# Shaping a Minibinder for a Bacterial CoA-Binding Protein

The target is a bacterial CoA-binding protein, or possibly one domain of it. Its site is a mostly helical surface, bordered by loops, where prolines, alanines and leucines lie among charged residues.

Target sequence: MVDSPLPGWKNPDSAAIEAILRDTKVVAVVGLSADPDRPSFRVASFLLQQGFDIIPINPGQKEILGRTCYPDLPSVGRPIDLVDIFRKGEATPPIVSEALALGVKYIWLQEGVVSEESYALAAKAGRPIVMDRCLLKEYSRLGR

Starting binder, 77 residues: QQYPQYYYNYQFFFNLYADLINEAQQERQALAQQNPNRQLTPEQWRRYRRRIRRRAQAIRRAYLRFFRRRLEERRRQ

A model of the two together, with the target as the first chain:
């Protein structure tokens, strides 16, 4: 019996999350803030330090963390392995749909971000999705 | 006793997004098979991205118009 905080969805187990992170090199961070005190900035900075290739996605910004910032996922000129989303859950289905249509392998919704519609879209496309989890925390846990 | 129309419209947009994703996957696979390394060329990728962006923007525009009250706050910020 699957124990889920919300009906109709379940995160991958720890082994599956480890496999996702080990297969990930290019991460697009949607909703990446330029403010160093915001979680999105801290997570993205951490991932850069770990050797991930970070692509900031934020309308109205030209550069974040010394990296070219794009207004949306389709404007990025190269393949993306994982899309990490810092947006309210109800705003995620359009973003997730773009990611899946572009062939992104993995979808990640950060802490406090849950969308059953996004979950269903990823499931239908056969792609793993993680919700309501911090990528930094999960990566740090698996480093041991 | 009529079911709220917004549930039907929710299913409608889900299906539009699901169709976009499925068709895009099929297109990527077909394009990749044209090449020896099974990967899109930079030109194929550029053309493909433009098509996805156009379709996604059209769907999102309709989506936001229909669910304006729920999503309006985000657009003001």

Every structure here, and every gain, loss or tie, is a computational estimate and not a measurement. Each variant is compared with the parent sequence, the best design so far.

## 1. Position 56

Q: Does binding get worse or better with A to M at position 56?

A: Better, by prediction, so the change is kept. On the binder's second helix, alanine touches only target E98. Methionine also reaches P94 and S97, so its longer, flexible side chain probably fills spare room.

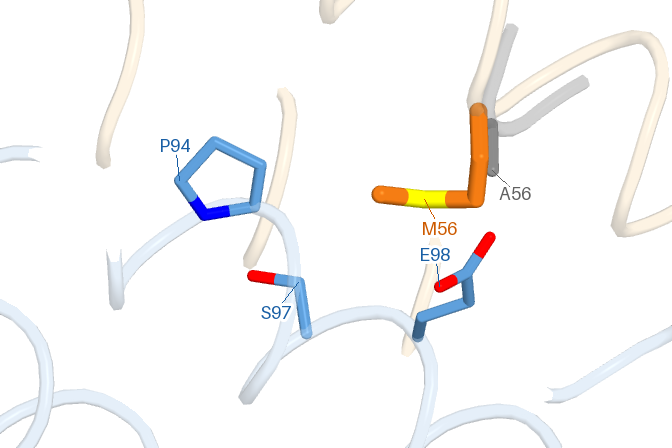
A to M at position 56 beside target P94, S97 and E98, with the old side chain gray, the new one orange and target residues blue. Only one of the repeated predictions is pictured each time, with dashes for its possible hydrogen bonds; a bond that most other predictions lack is treated as absent in the text.

## 2. Position 20

Q: Does L to F at position 20 leave binding increased, decreased or unchanged?

A: Increased in the model, and F20 carries forward. Leucine on the binder's first helix only grazes target A101, whereas phenylalanine rests against both S97 and A101. This broader contact apparently outweighs binder M56 losing target S97 and binder Y63 losing target P94.

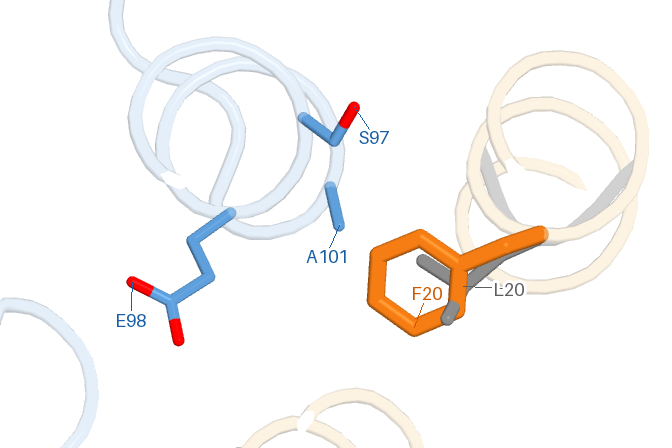
L to F at position 20, beside target S97, E98 and A101.

## 3. Positions 10 and 25

Q: Is Y to L at position 10, with Q to R at position 25, a downgrade from the parent sequence?

A: Yes, a large predicted downgrade, and both are dropped. Binder Y10 lies against target E117, while leucine finds no lasting partner. Position 25 only skims the target either way. Losing the ring may be responsible, but neither change is tested alone.

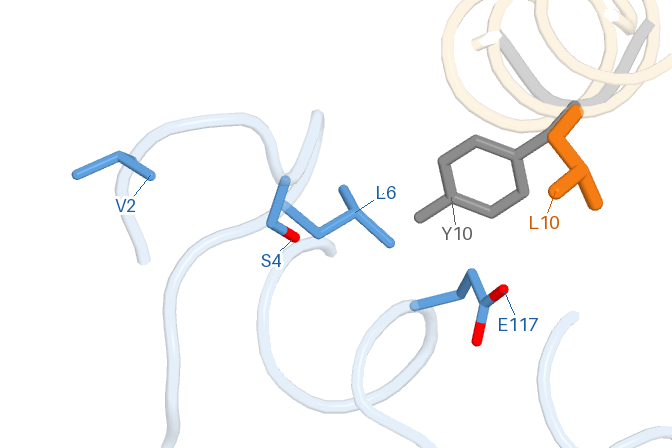
Y to L at position 10, with target V2, S4, L6 and E117.

## 4. Position 17

Q: In the model, does Y to F at position 17 tighten or loosen the complex?

A: It tightens the complex, and F17 is kept. The ring retains target P93, P94, S97 and L121 and adds E117. Binder Y63 regains target P94, and binder F67 meets target E90. These largely nonpolar surroundings may suit a ring without a hydroxyl, which is costly to bury.

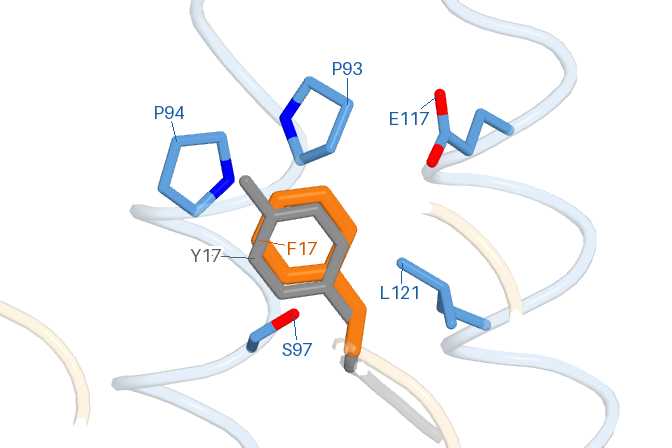
Y to F at position 17, among target P93, P94, S97, E117 and L121.

## 5. Positions 7 and 60

Q: Does binding get worse or better with Y to Q at position 7 plus R to F at position 60?

A: Far worse, by prediction, and neither is kept. The variant cannot be placed reliably on the target, so its contacts are unknown. In the parent sequence, loop residue Y7 has no consistent partner, while R60 touches target P94 and forms a salt bridge with target E98. Removing that charge is the likelier cause, though unproven.

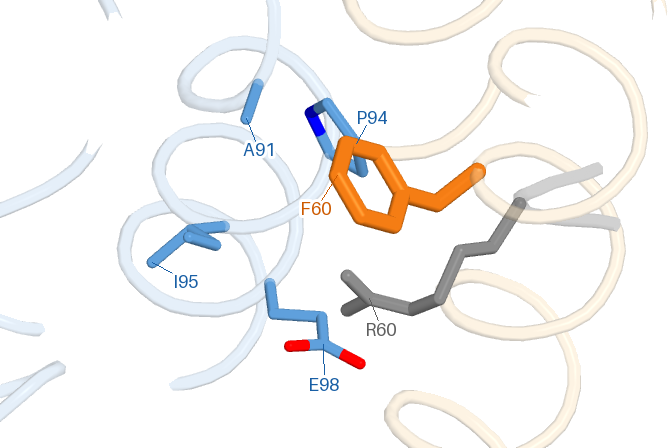
R to F at position 60, overlaid on the parent sequence's pose, with target A91, P94, I95 and E98.

## 6. Position 20

Q: How would you classify binding after F to Y at position 20: increased, decreased or unchanged?

A: About unchanged in the model, so F20 stays. Both rings cover target S97 and A101, suggesting that a hydroxyl is tolerated here. Binder I52 picks up target P74 and L102 without evident benefit.

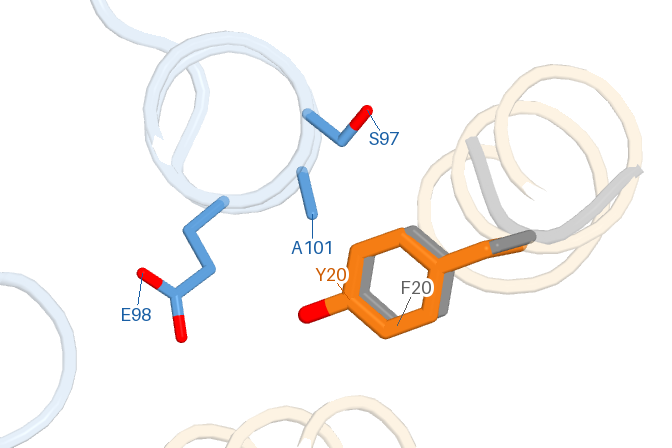
F to Y at position 20, beside target S97, E98 and A101.

## 7. Position 17

Q: Should we consider F to V at position 17 a downgrade?

A: Yes, a predicted downgrade, so F17 stays. Valine holds target S97 and L121 but loses P93, P94 and E117, probably because it is too short. The binder shifts: its Y6 and Y10 meet target P5, while its F20 and I21 lose target S97.

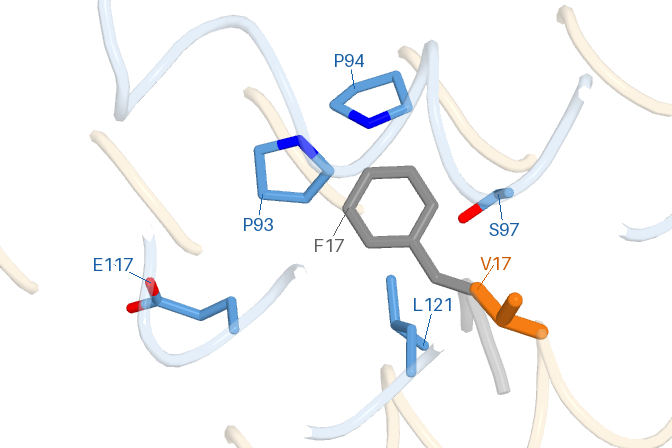
F to V at position 17, among target P93, P94, S97, E117 and L121.

## 8. Position 52

Q: Does I to V at position 52 tighten or loosen the complex?

A: Neither; the modelled complex is about as stable, and I52 stays. Both side chains reach target A101 from the second helix, so the extra carbon seems dispensable.

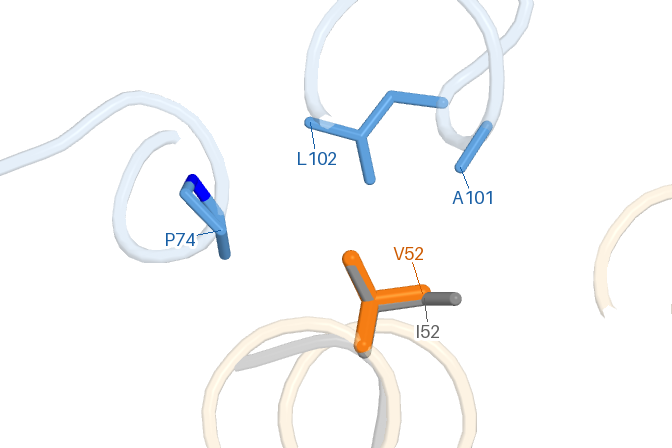
I to V at position 52, near target P74, A101 and L102.

## 9. Position 50

Q: Is binding expected to get worse or better with R to E at position 50?

A: Most likely neither, and R50 stays. Neither residue engages the target steadily from this spot on the second helix, which may explain why reversing the charge matters so little.

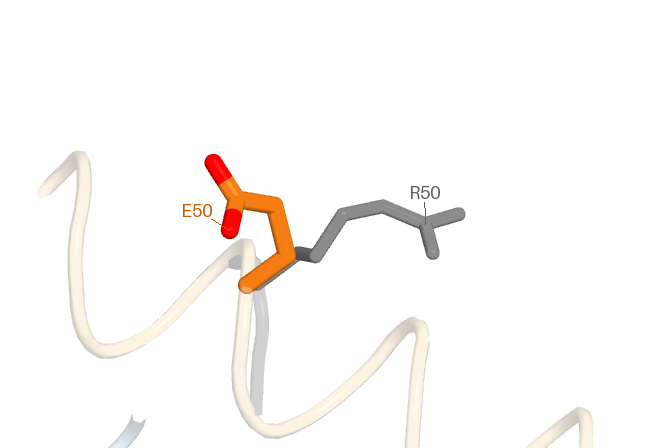
R to E at position 50, with no target residue near enough to draw.

## 10. Position 21

Q: Is binding increased, decreased or unchanged by I to L at position 21?

A: Decreased in the model, so I21 stays. Leucine keeps target S97, L100 and L121 and adds A101, but binder A24 loses its own contact with that alanine. The different branching may disturb how the first helix sits.

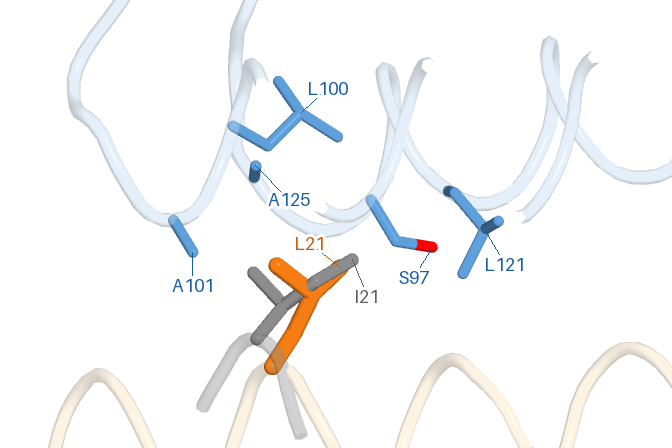
I to L at position 21, among target S97, L100, A101, L121 and A125.

## 11. Position 58

Q: Is A to Q at position 58 a downgrade from the parent sequence?

A: No, the prediction is essentially a lateral move, and A58 stays. Neither side chain makes lasting target contact from the second helix, so the added amide presumably has little to offer.

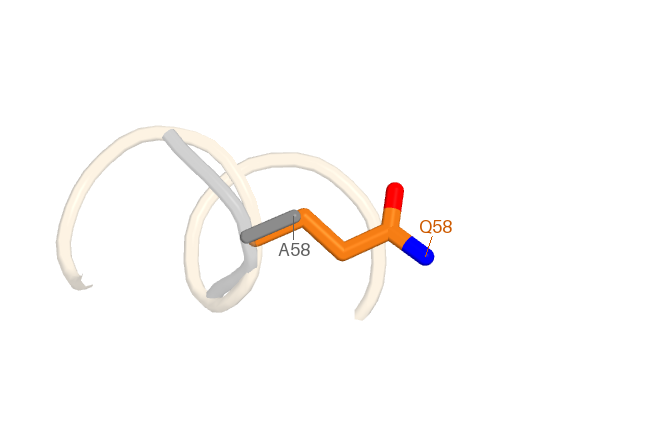
A to Q at position 58, with no target residue near enough to draw.

## 12. Positions 60 and 74

Q: Do R to H at position 60 and R to F at position 74 together tighten or loosen the modelled complex?

A: They loosen it, so both arginines stay. Binder H60 still touches target P94 but loses the salt bridge to E98. Binder F74 gives up the bridge to target E90 and finds no replacement. Lost charge pairing is a plausible cause, though we cannot divide the cost between the changes.

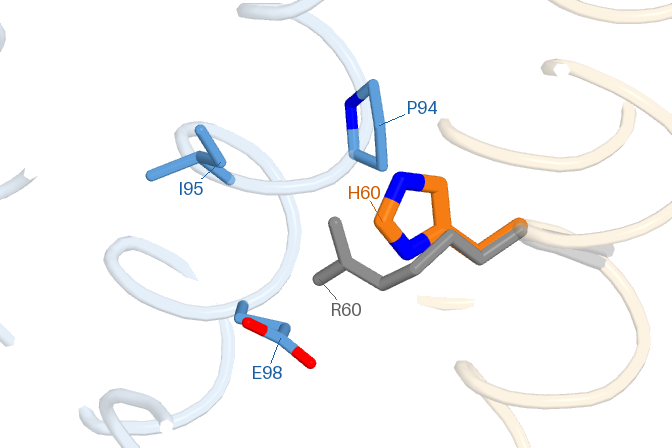
R to H at position 60, beside target P94, I95 and E98.

## 13. Position 18

Q: Should we expect worse or better binding with A to L at position 18?

A: Most likely neither, so A18 stays. Either residue leans on target K124 from the first helix. Binder F14 also gains that lysine, but added bulk beside such a flexible side chain seems to achieve little.

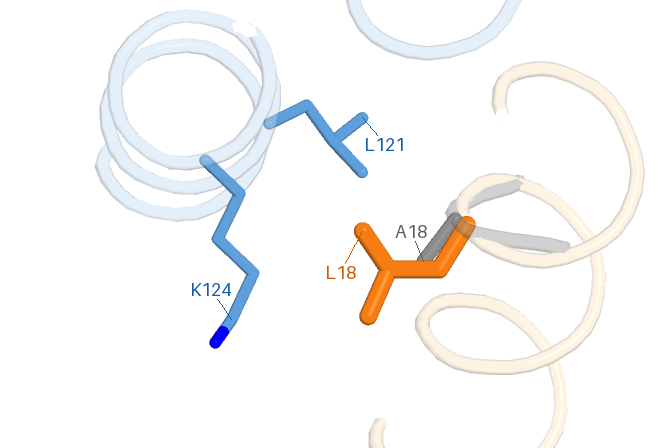
A to L at position 18, near target L121 and K124.

## 14. Position 17

Q: Does F to W at position 17 leave binding increased, decreased or unchanged?

A: Decreased, by prediction, and F17 stays. Tryptophan retains target P93, P94, S97 and L121 but misses E117. Its larger double ring may fit this space less neatly.

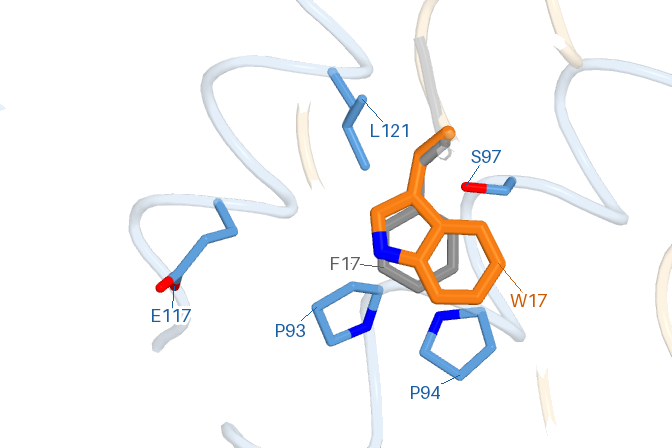
F to W at position 17, among target P93, P94, S97, E117 and L121.

## 15. Position 17

Q: Would you call F to L at position 17 a downgrade?

A: Yes, a computed downgrade, so it is dropped. Leucine keeps the same four target partners as tryptophan and also misses E117, while binder Y63 loses its hydrogen bond to the backbone of target E90. Nonpolar character alone seems insufficient; shape probably matters too.

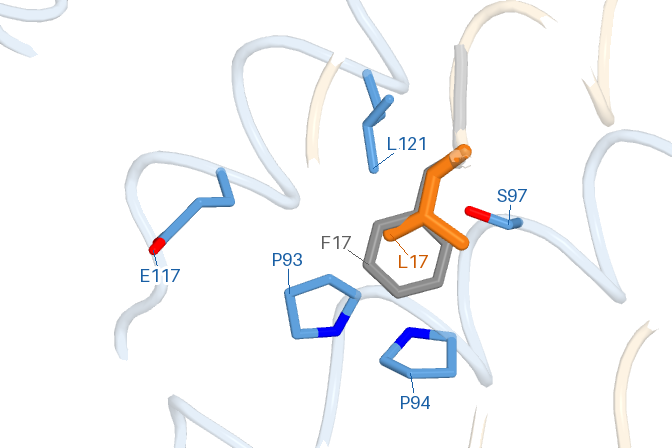
F to L at position 17, among target P93, P94, S97, E117 and L121.

## 16. Position 48

Q: Does Y to H at position 48 tighten or loosen the complex?

A: Neither; modelled binding is about level, and Y48 stays. Tyrosine on the second helix hydrogen-bonds to the backbone of target A101, which histidine merely brushes. Binder I52 gains target L102 as binder W45 loses it, and binder R49 loses packing against target V76. The contacts do not explain the tie.

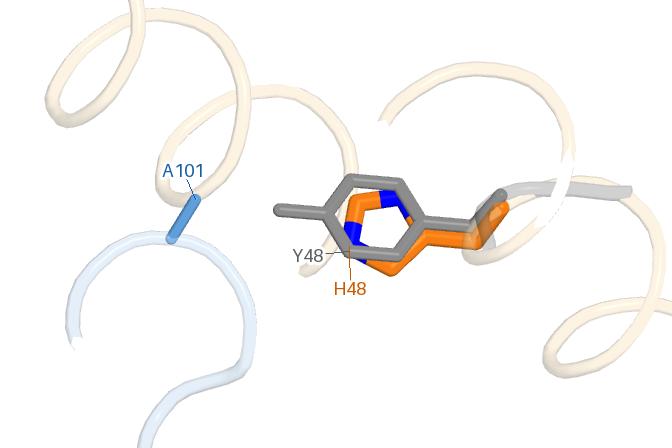
Y to H at position 48, beside target A101.

## 17. Positions 67 and 71

Q: Does binding get worse or better with F to L at position 67 plus L to R at position 71?

A: Better, by prediction, and both are kept. On the second helix, position 67 touches target E90 before and after, and position 71 has no steady partner in either form. The contacts leave the gain unexplained, and neither change can take sole credit.

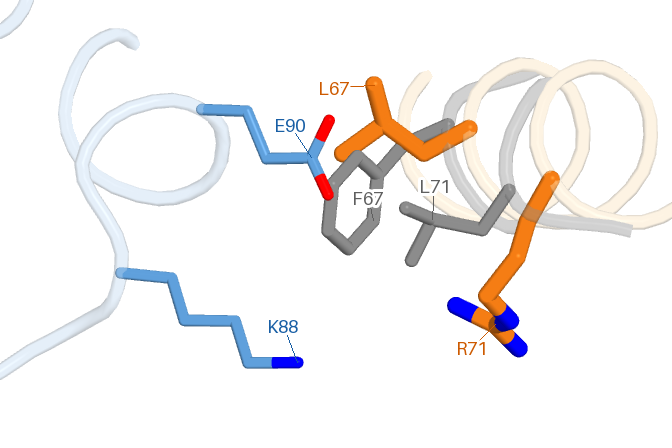
F to L at position 67 and L to R at position 71, with target K88 and E90.

## What this target wants

The best design is variant 17, predicted to be far better than the start, with a confidently modelled interface. It carries the new residues F17, F20, M56, L67 and R71.

Final sequence: QQYPQYYYNYQFFFNLFADFINEAQQERQALAQQNPNRQLTPEQWRRYRRRIRRRMQAIRRAYLRFLRRRREERRRQ

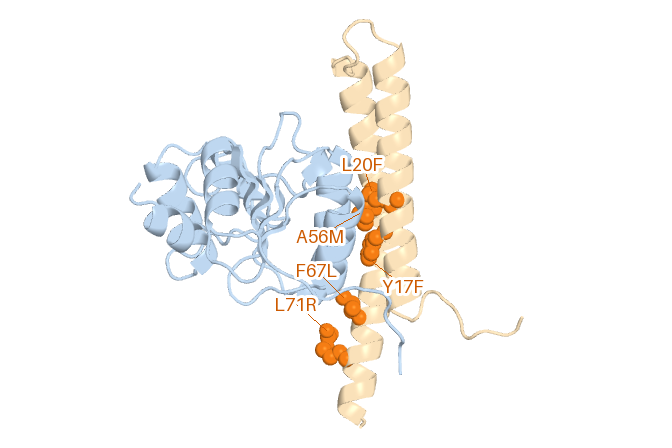
The final complex, with the target pale blue, the binder pale orange and side chains that differ from the start as orange spheres.

On the binder's first helix, the predictions favor closely fitted nonpolar side chains over target P93, P94, S97, L100, A101 and L121. Position 17 prefers phenylalanine to tyrosine, tryptophan, leucine or valine. Position 20 takes phenylalanine or tyrosine, and position 21 prefers isoleucine to leucine.

On the second helix, they favor methionine at 56 against target P94 and E98, and binder L67 and R71 as a pair. Binder R53 and R60 form salt bridges with target D72 and E98, respectively, while binder W45, Y48, R49 and Y63 hydrogen-bond to the target's backbone. The changes tried at binder positions 18, 48, 50, 52 and 58 make little difference.

The predictions argue against reshaping binder F17 or I21. Less certainly, since the evidence comes from paired changes, they also argue against removing the ring at position 10 or the positive charges at 60 and 74.